Designing a minibinder for ribosomal protein uL22

The target is bacterial large ribosomal subunit protein uL22.

Target sequence: MQFIAKARYVWYSPYKLRPIADVVRGKDVVYALNWLTTYRTQRAVAIKKVIESAAANAKNNGSVALDLLKIKEIRIDQGPVHRYFKPGAMGRATEQRKRLCHLSVILETKA

Starting binder sequence: ETAEESAEKNEKILERMYREGQISESTLREGRRELREVLRRAREQGLSDEQIDDFLVDMMKAMQAEEAAENQ

All structures and binding effects described here are predicted by computation, not measured.

Step 1. The binder receives Arg41Asp and Asp54Phe. Arg41, on helix 2, lies against target Thr38 and Arg40 and hydrogen-bonds to the Thr38 backbone; Asp54, on helix 3, meets target Tyr31 through packing and a backbone hydrogen bond. The variant ranks far worse than the start. It has no reliable binding pose, so contacts cannot single out either substitution.

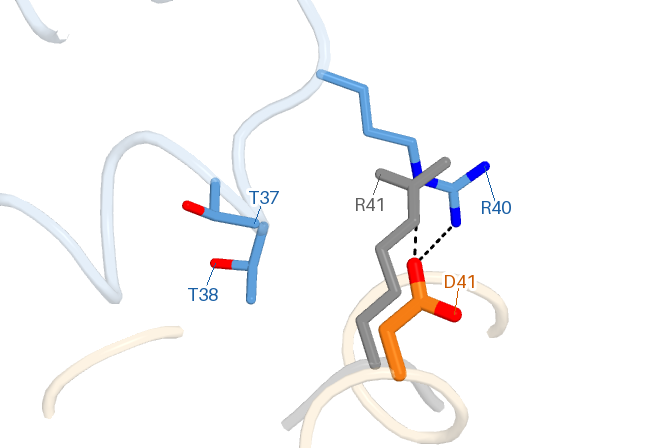
Binder Arg41Asp beside target Thr37, Thr38 and Arg40, with the old side chain gray, the new one orange and target residues blue. Each close-up shows one of several predicted models, with close polar atoms joined by dashes; the text goes by what most predictions agree on, which may be fewer bonds.

Step 2. Ala62Ile and Ala69Val enlarge two residues on binder helix 3. Ala62 sits against target Trp35 and Tyr39, while Ala69 grazes target Tyr15. The pair scores far below the start and is dropped. Its placement is uncertain, but a branched isoleucine may crowd the aromatic rings where alanine fits.

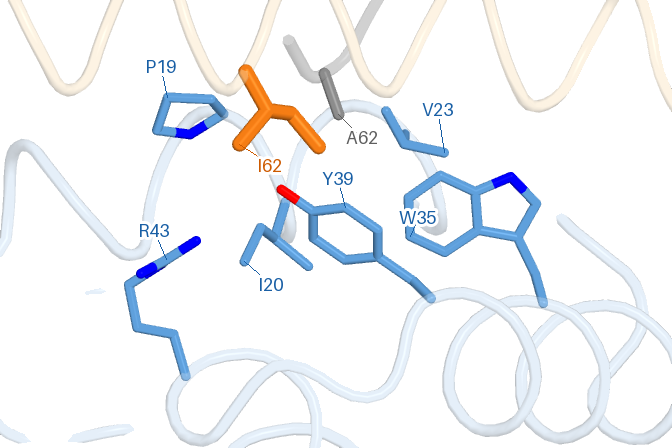
Binder Ala62Ile among target residues including Val23, Trp35 and Tyr39.

Step 3. Glu34Tyr and Glu66Trp exchange binder acids for aromatics. Glu34, on helix 2, brushes target Tyr39; Glu66, on helix 3, touches the target at Pro19, hydrogen-bonds to Tyr39 and forms a salt bridge with Arg43. Predicted affinity is lower, so the start stays. No dependable pose emerges, though tryptophan may be too bulky here.

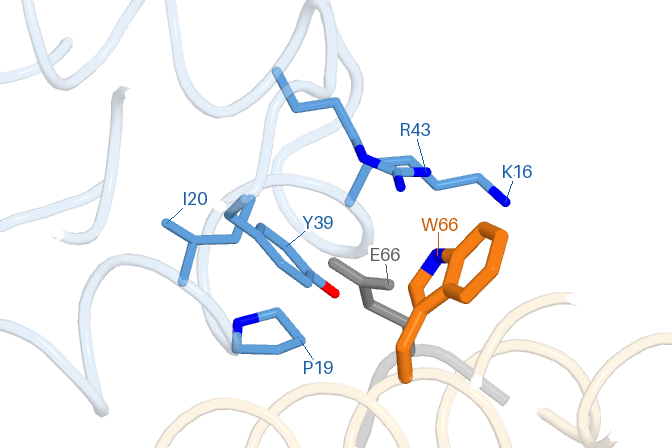
Binder Glu66Trp near target Pro19, Tyr39 and Arg43.

Step 4. The binder takes Arg41Glu, Met59Arg and Glu66Gln. Arg41 and Glu66 make the contacts described above, and Met59, on helix 3, rests on target Tyr39. This combination ranks far worse than the start. It cannot be placed with confidence; a charge at methionine's nonpolar contact is one possible cause.

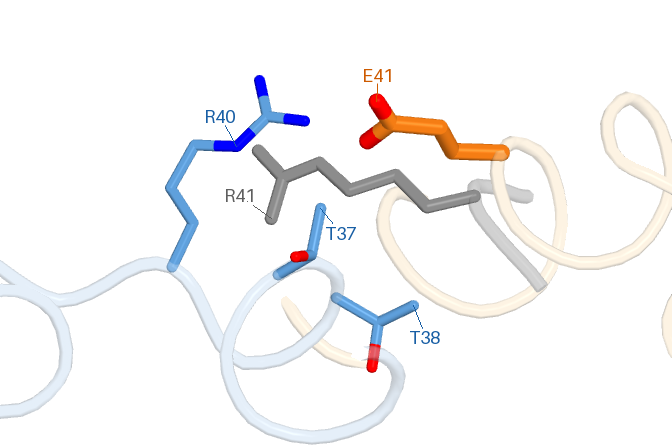
Binder Arg41Glu, overlaid on the earlier design's pose, beside target Thr37, Thr38 and Arg40.

Step 5. Asp54Val and Met59Ile put branched side chains where the binder touches target Tyr31 and Tyr39, respectively. The variant scores about level with the start, which is retained. Val54 still lies against Tyr31 but loses the backbone hydrogen bond, while Ile59 adds contact with target Trp35. Loss and gain may cancel.

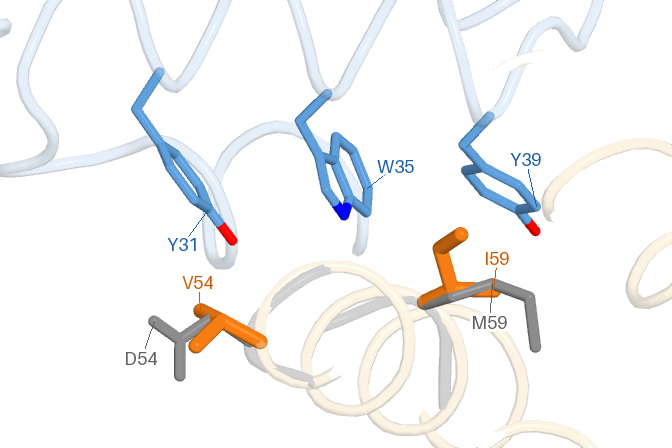
Binder Met59Ile and Asp54Val with target Tyr31, Trp35 and Tyr39.

Step 6. Gln51Thr alters a residue on binder helix 3 that has no lasting contact with the target. Predicted affinity is far higher, and this becomes the best design so far. Thr51 makes no lasting contact either, so the interface does not explain the gain. Threonine might help settle the helix that presents binder Phe55 and Asp58.

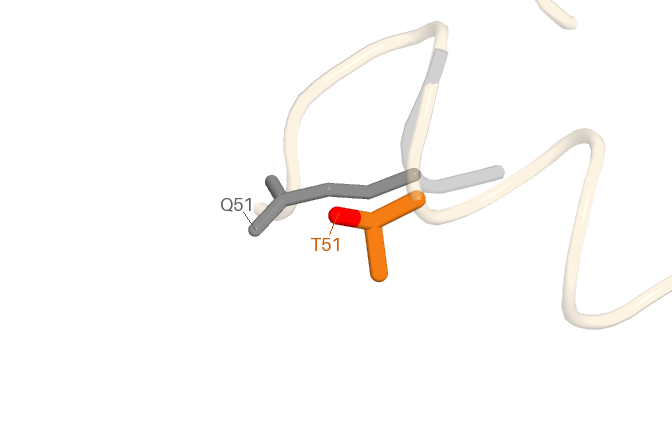
Binder Gln51Thr, with no target residue near enough to draw.

Step 7. Next come binder Arg41Gly, Gln45Val and Glu70Arg. Arg41 engages target Thr38 and Arg40, Gln45 on helix 2 skims target Asn34, Thr37 and Thr38, and Glu70 on helix 3 forms a salt bridge with target Lys16. The result scores far below the best design so far. None of the replacements holds a steady target contact. Those losses probably contribute, and glycine may also loosen the helix.

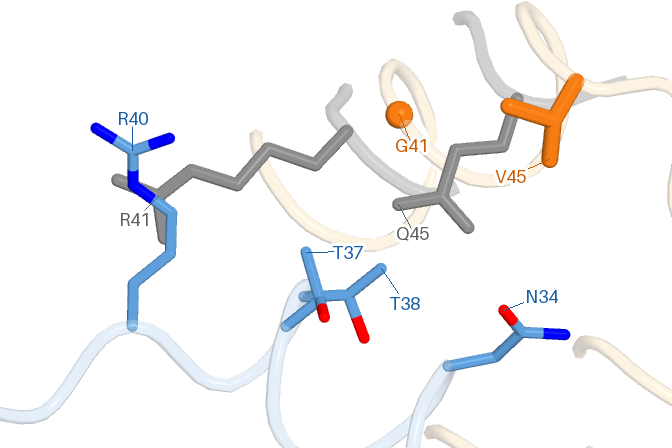
Binder Arg41Gly and Gln45Val with target Asn34, Thr37, Thr38 and Arg40.

Step 8. Asp54Ser and Glu66Gln remove two negative charges from the binder. Asp54 contacts target Tyr31, and Glu66 contacts target Pro19 and pairs with target Arg43. The variant ranks better, and both substitutions carry forward. Ser54 preserves the Tyr31 contacts and adds a hydrogen bond, whereas Gln66 only brushes target Tyr15, Lys16, Pro19 and Arg43. Serine's small hydroxyl group is a plausible source of the gain, though it is not tested alone.

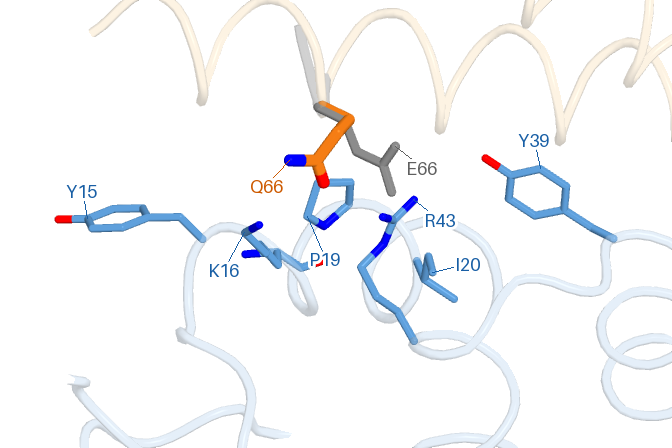
Binder Glu66Gln near target Tyr15, Lys16, Pro19 and Arg43.

Step 9. Gln45Leu and Met63Ile change the edge of the binder's interface. Gln45 lightly touches target Asn34, Thr37 and Thr38, and Met63, on helix 3, grazes target Tyr39. The pair scores above the best design so far and is kept. The new residues make the same faint contacts, leaving the gain unexplained, although leucine's preference for helices could help.

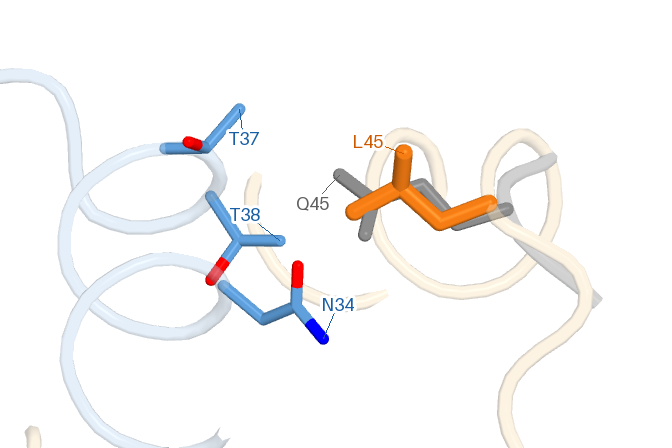
Binder Gln45Leu beside target Asn34, Thr37 and Thr38.

Step 10. Gln66Glu restores the binder's original acid where glutamine now rests on target Pro19. Predicted affinity is essentially unchanged, and Gln66 stays. Glu66 trades that packing for a salt bridge with target Arg43, apparently an even exchange.

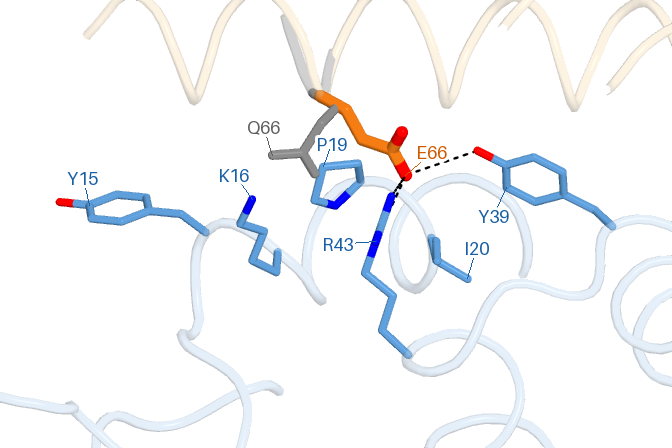
Binder Gln66Glu near target Pro19, Tyr39 and Arg43.

Step 11. Arg41Glu reverses a binder charge, and Met59Gly removes a side chain. Arg41 hydrogen-bonds to target Thr38 but sits near the likewise positive target Arg40; Met59 leans on target Tyr39. The variant ranks about the same and is not adopted. Glu41 keeps the packing, loses the hydrogen bond and forms a salt bridge with Arg40, while Gly59 scarcely reaches target Trp35 and Tyr39. Binder Glu34 also gains target contacts: a hydrogen bond to Tyr39, packing against Thr41 and a salt bridge with Arg43. These gains may offset the losses.

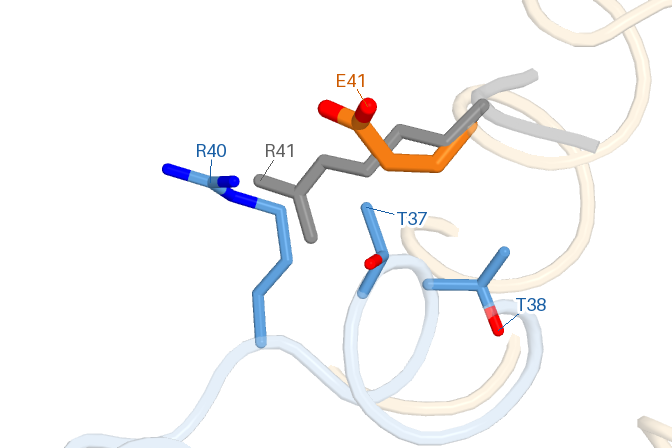
Binder Arg41Glu beside target Thr37, Thr38 and Arg40.

Step 12. Phe55Ile and Asp58Ser shrink two residues on binder helix 3. Phe55 nestles among target Tyr31, Asn34, Trp35 and Thr38. Asp58 lies against target Val23 and Trp35, with a salt bridge to target Lys27 and a hydrogen bond to Tyr31. Predicted affinity is far lower, and both are discarded. Ile55 loses Asn34 and Thr38, and Ser58 keeps its packing but neither polar link. New contact between binder Leu47 and target Asn34 seems too little to compensate.

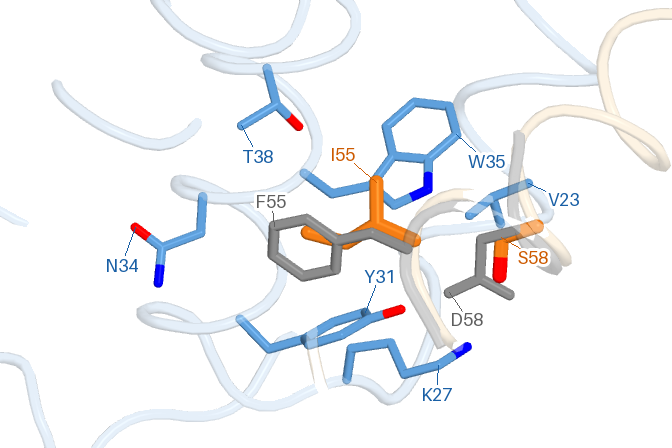
Binder Phe55Ile and Asp58Ser with target Val23, Lys27, Tyr31, Asn34, Trp35 and Thr38.

Step 13. The binder receives Glu34Arg, Arg41Glu and Leu47Tyr. Glu34 rests on target Tyr39, Arg41 on target Thr38 and Arg40, and the loop residue Leu47 just reaches target Asn34. The variant ranks far worse and is set aside. Arg34 only skims target Tyr39, Arg40 and Thr41; Glu41 pairs with Arg40 but loses the packing and hydrogen bond; Tyr47 packs against and hydrogen-bonds to target Asn34. Looser packing along helix 2 may outweigh the new bonds.

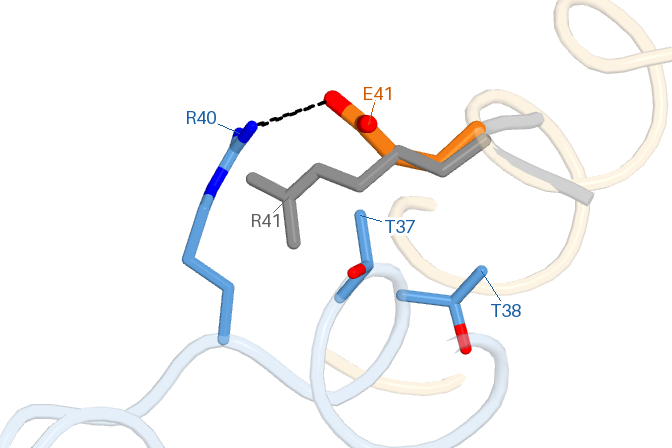
Binder Arg41Glu with target Thr37, Thr38 and Arg40.

Step 14. Glu34Ser shortens a binder side chain lying against target Tyr39. It scores level with the best design so far, so Glu34 remains. Serine keeps the contact, suggesting that negative charge is dispensable here.

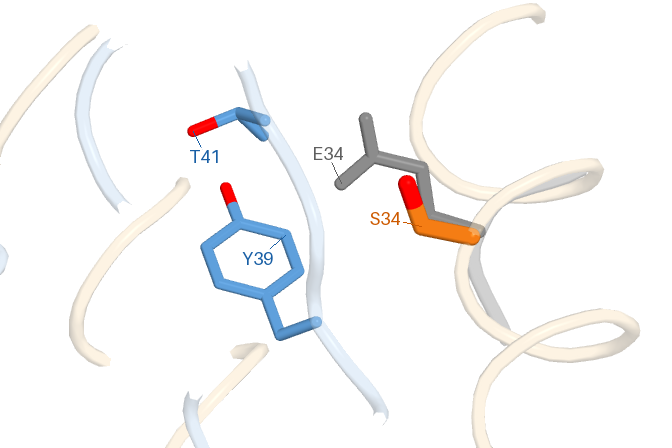
Binder Glu34Ser beside target Tyr39 and Thr41.

Step 15. Asp58Phe replaces the binder acid that bonds with target Lys27 and Tyr31 and touches target Val23 and Trp35. Predicted affinity is far lower, and Asp58 stays. Phenylalanine packs against all of these but cannot supply the salt bridge or hydrogen bond, and binder Ser54 loses its packing against Tyr31. Nonpolar bulk appears a poor substitute for those polar links.

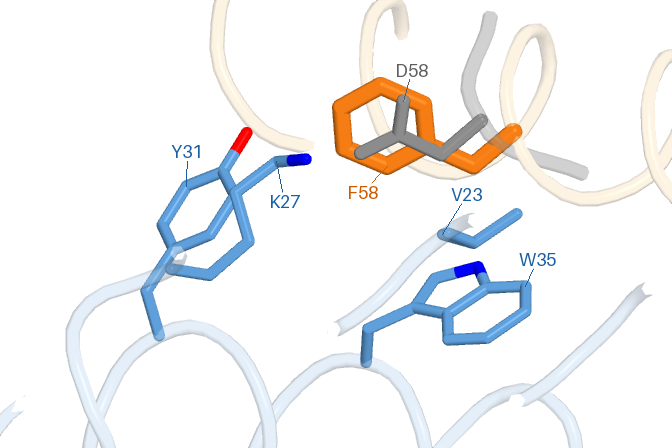
Binder Asp58Phe among target Val23, Lys27, Tyr31 and Trp35.

Step 16. Asn10His, Glu30Arg and Gln66Glu alter binder helices 1, 2 and 3, respectively. Asn10 and Glu30 have no persistent target contact, and Gln66 sits on target Pro19. The variant ranks better, and all three are kept. His10 makes no steady contact, Arg30 hydrogen-bonds to target Tyr39, and Glu66 does likewise while packing against Pro19 and Tyr39. Binder Ile63 now settles on that ring too. Fuller enclosure of Tyr39 is the likely benefit, but no single substitution can be credited.

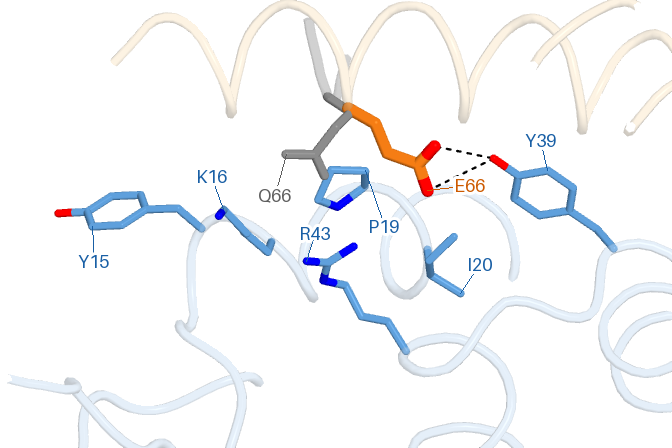
Binder Gln66Glu near target Pro19, Tyr39 and Arg43.

The overall best design comes from step 16 and ranks far better than the start, with a confidently predicted interface. It carries Asn10His, Glu30Arg, Gln45Leu, Gln51Thr, Asp54Ser and Met63Ile, with position 66 back at glutamate.

Final binder sequence: ETAEESAEKHEKILERMYREGQISESTLRRGRRELREVLRRARELGLSDETIDSFLVDMMKAIQAEEAAENQ

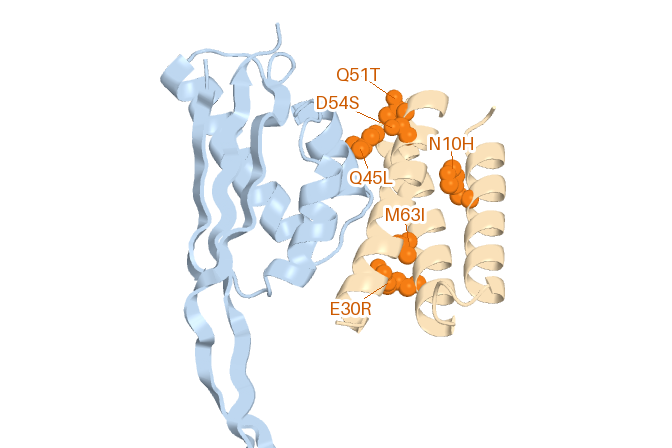
The whole final complex, with the target pale blue, the binder pale orange and side chains that differ from the start as orange spheres.

The predictions favor a binder that covers target Tyr31, Trp35 and Tyr39 with close packing bordered by polar bonds. On binder helix 3, that means aromatic Phe55, acidic Asp58 facing target Lys27 and Tyr31, and a small hydroxyl at 54. Around target Tyr39, they favor the binder's small Ala62, nonpolar Val38, Met59 and Ile63, and hydrogen-bonding Arg30 and Glu66. Binder position 41 appears to need a side chain that packs against target Thr38 and Arg40, with either charge possible in the right setting. Binder Thr51 is strongly favored despite lacking steady contact, while position 34 tolerates serine and 66 tolerates glutamine.

The clearest thing to avoid in the binder is phenylalanine at 58. With less certainty, because these substitutions come in groups, the predictions also disfavor shrinking 55 or 58, glycine or aspartate at 41, arginine at 34 or 59, and added bulk at 62 or 66.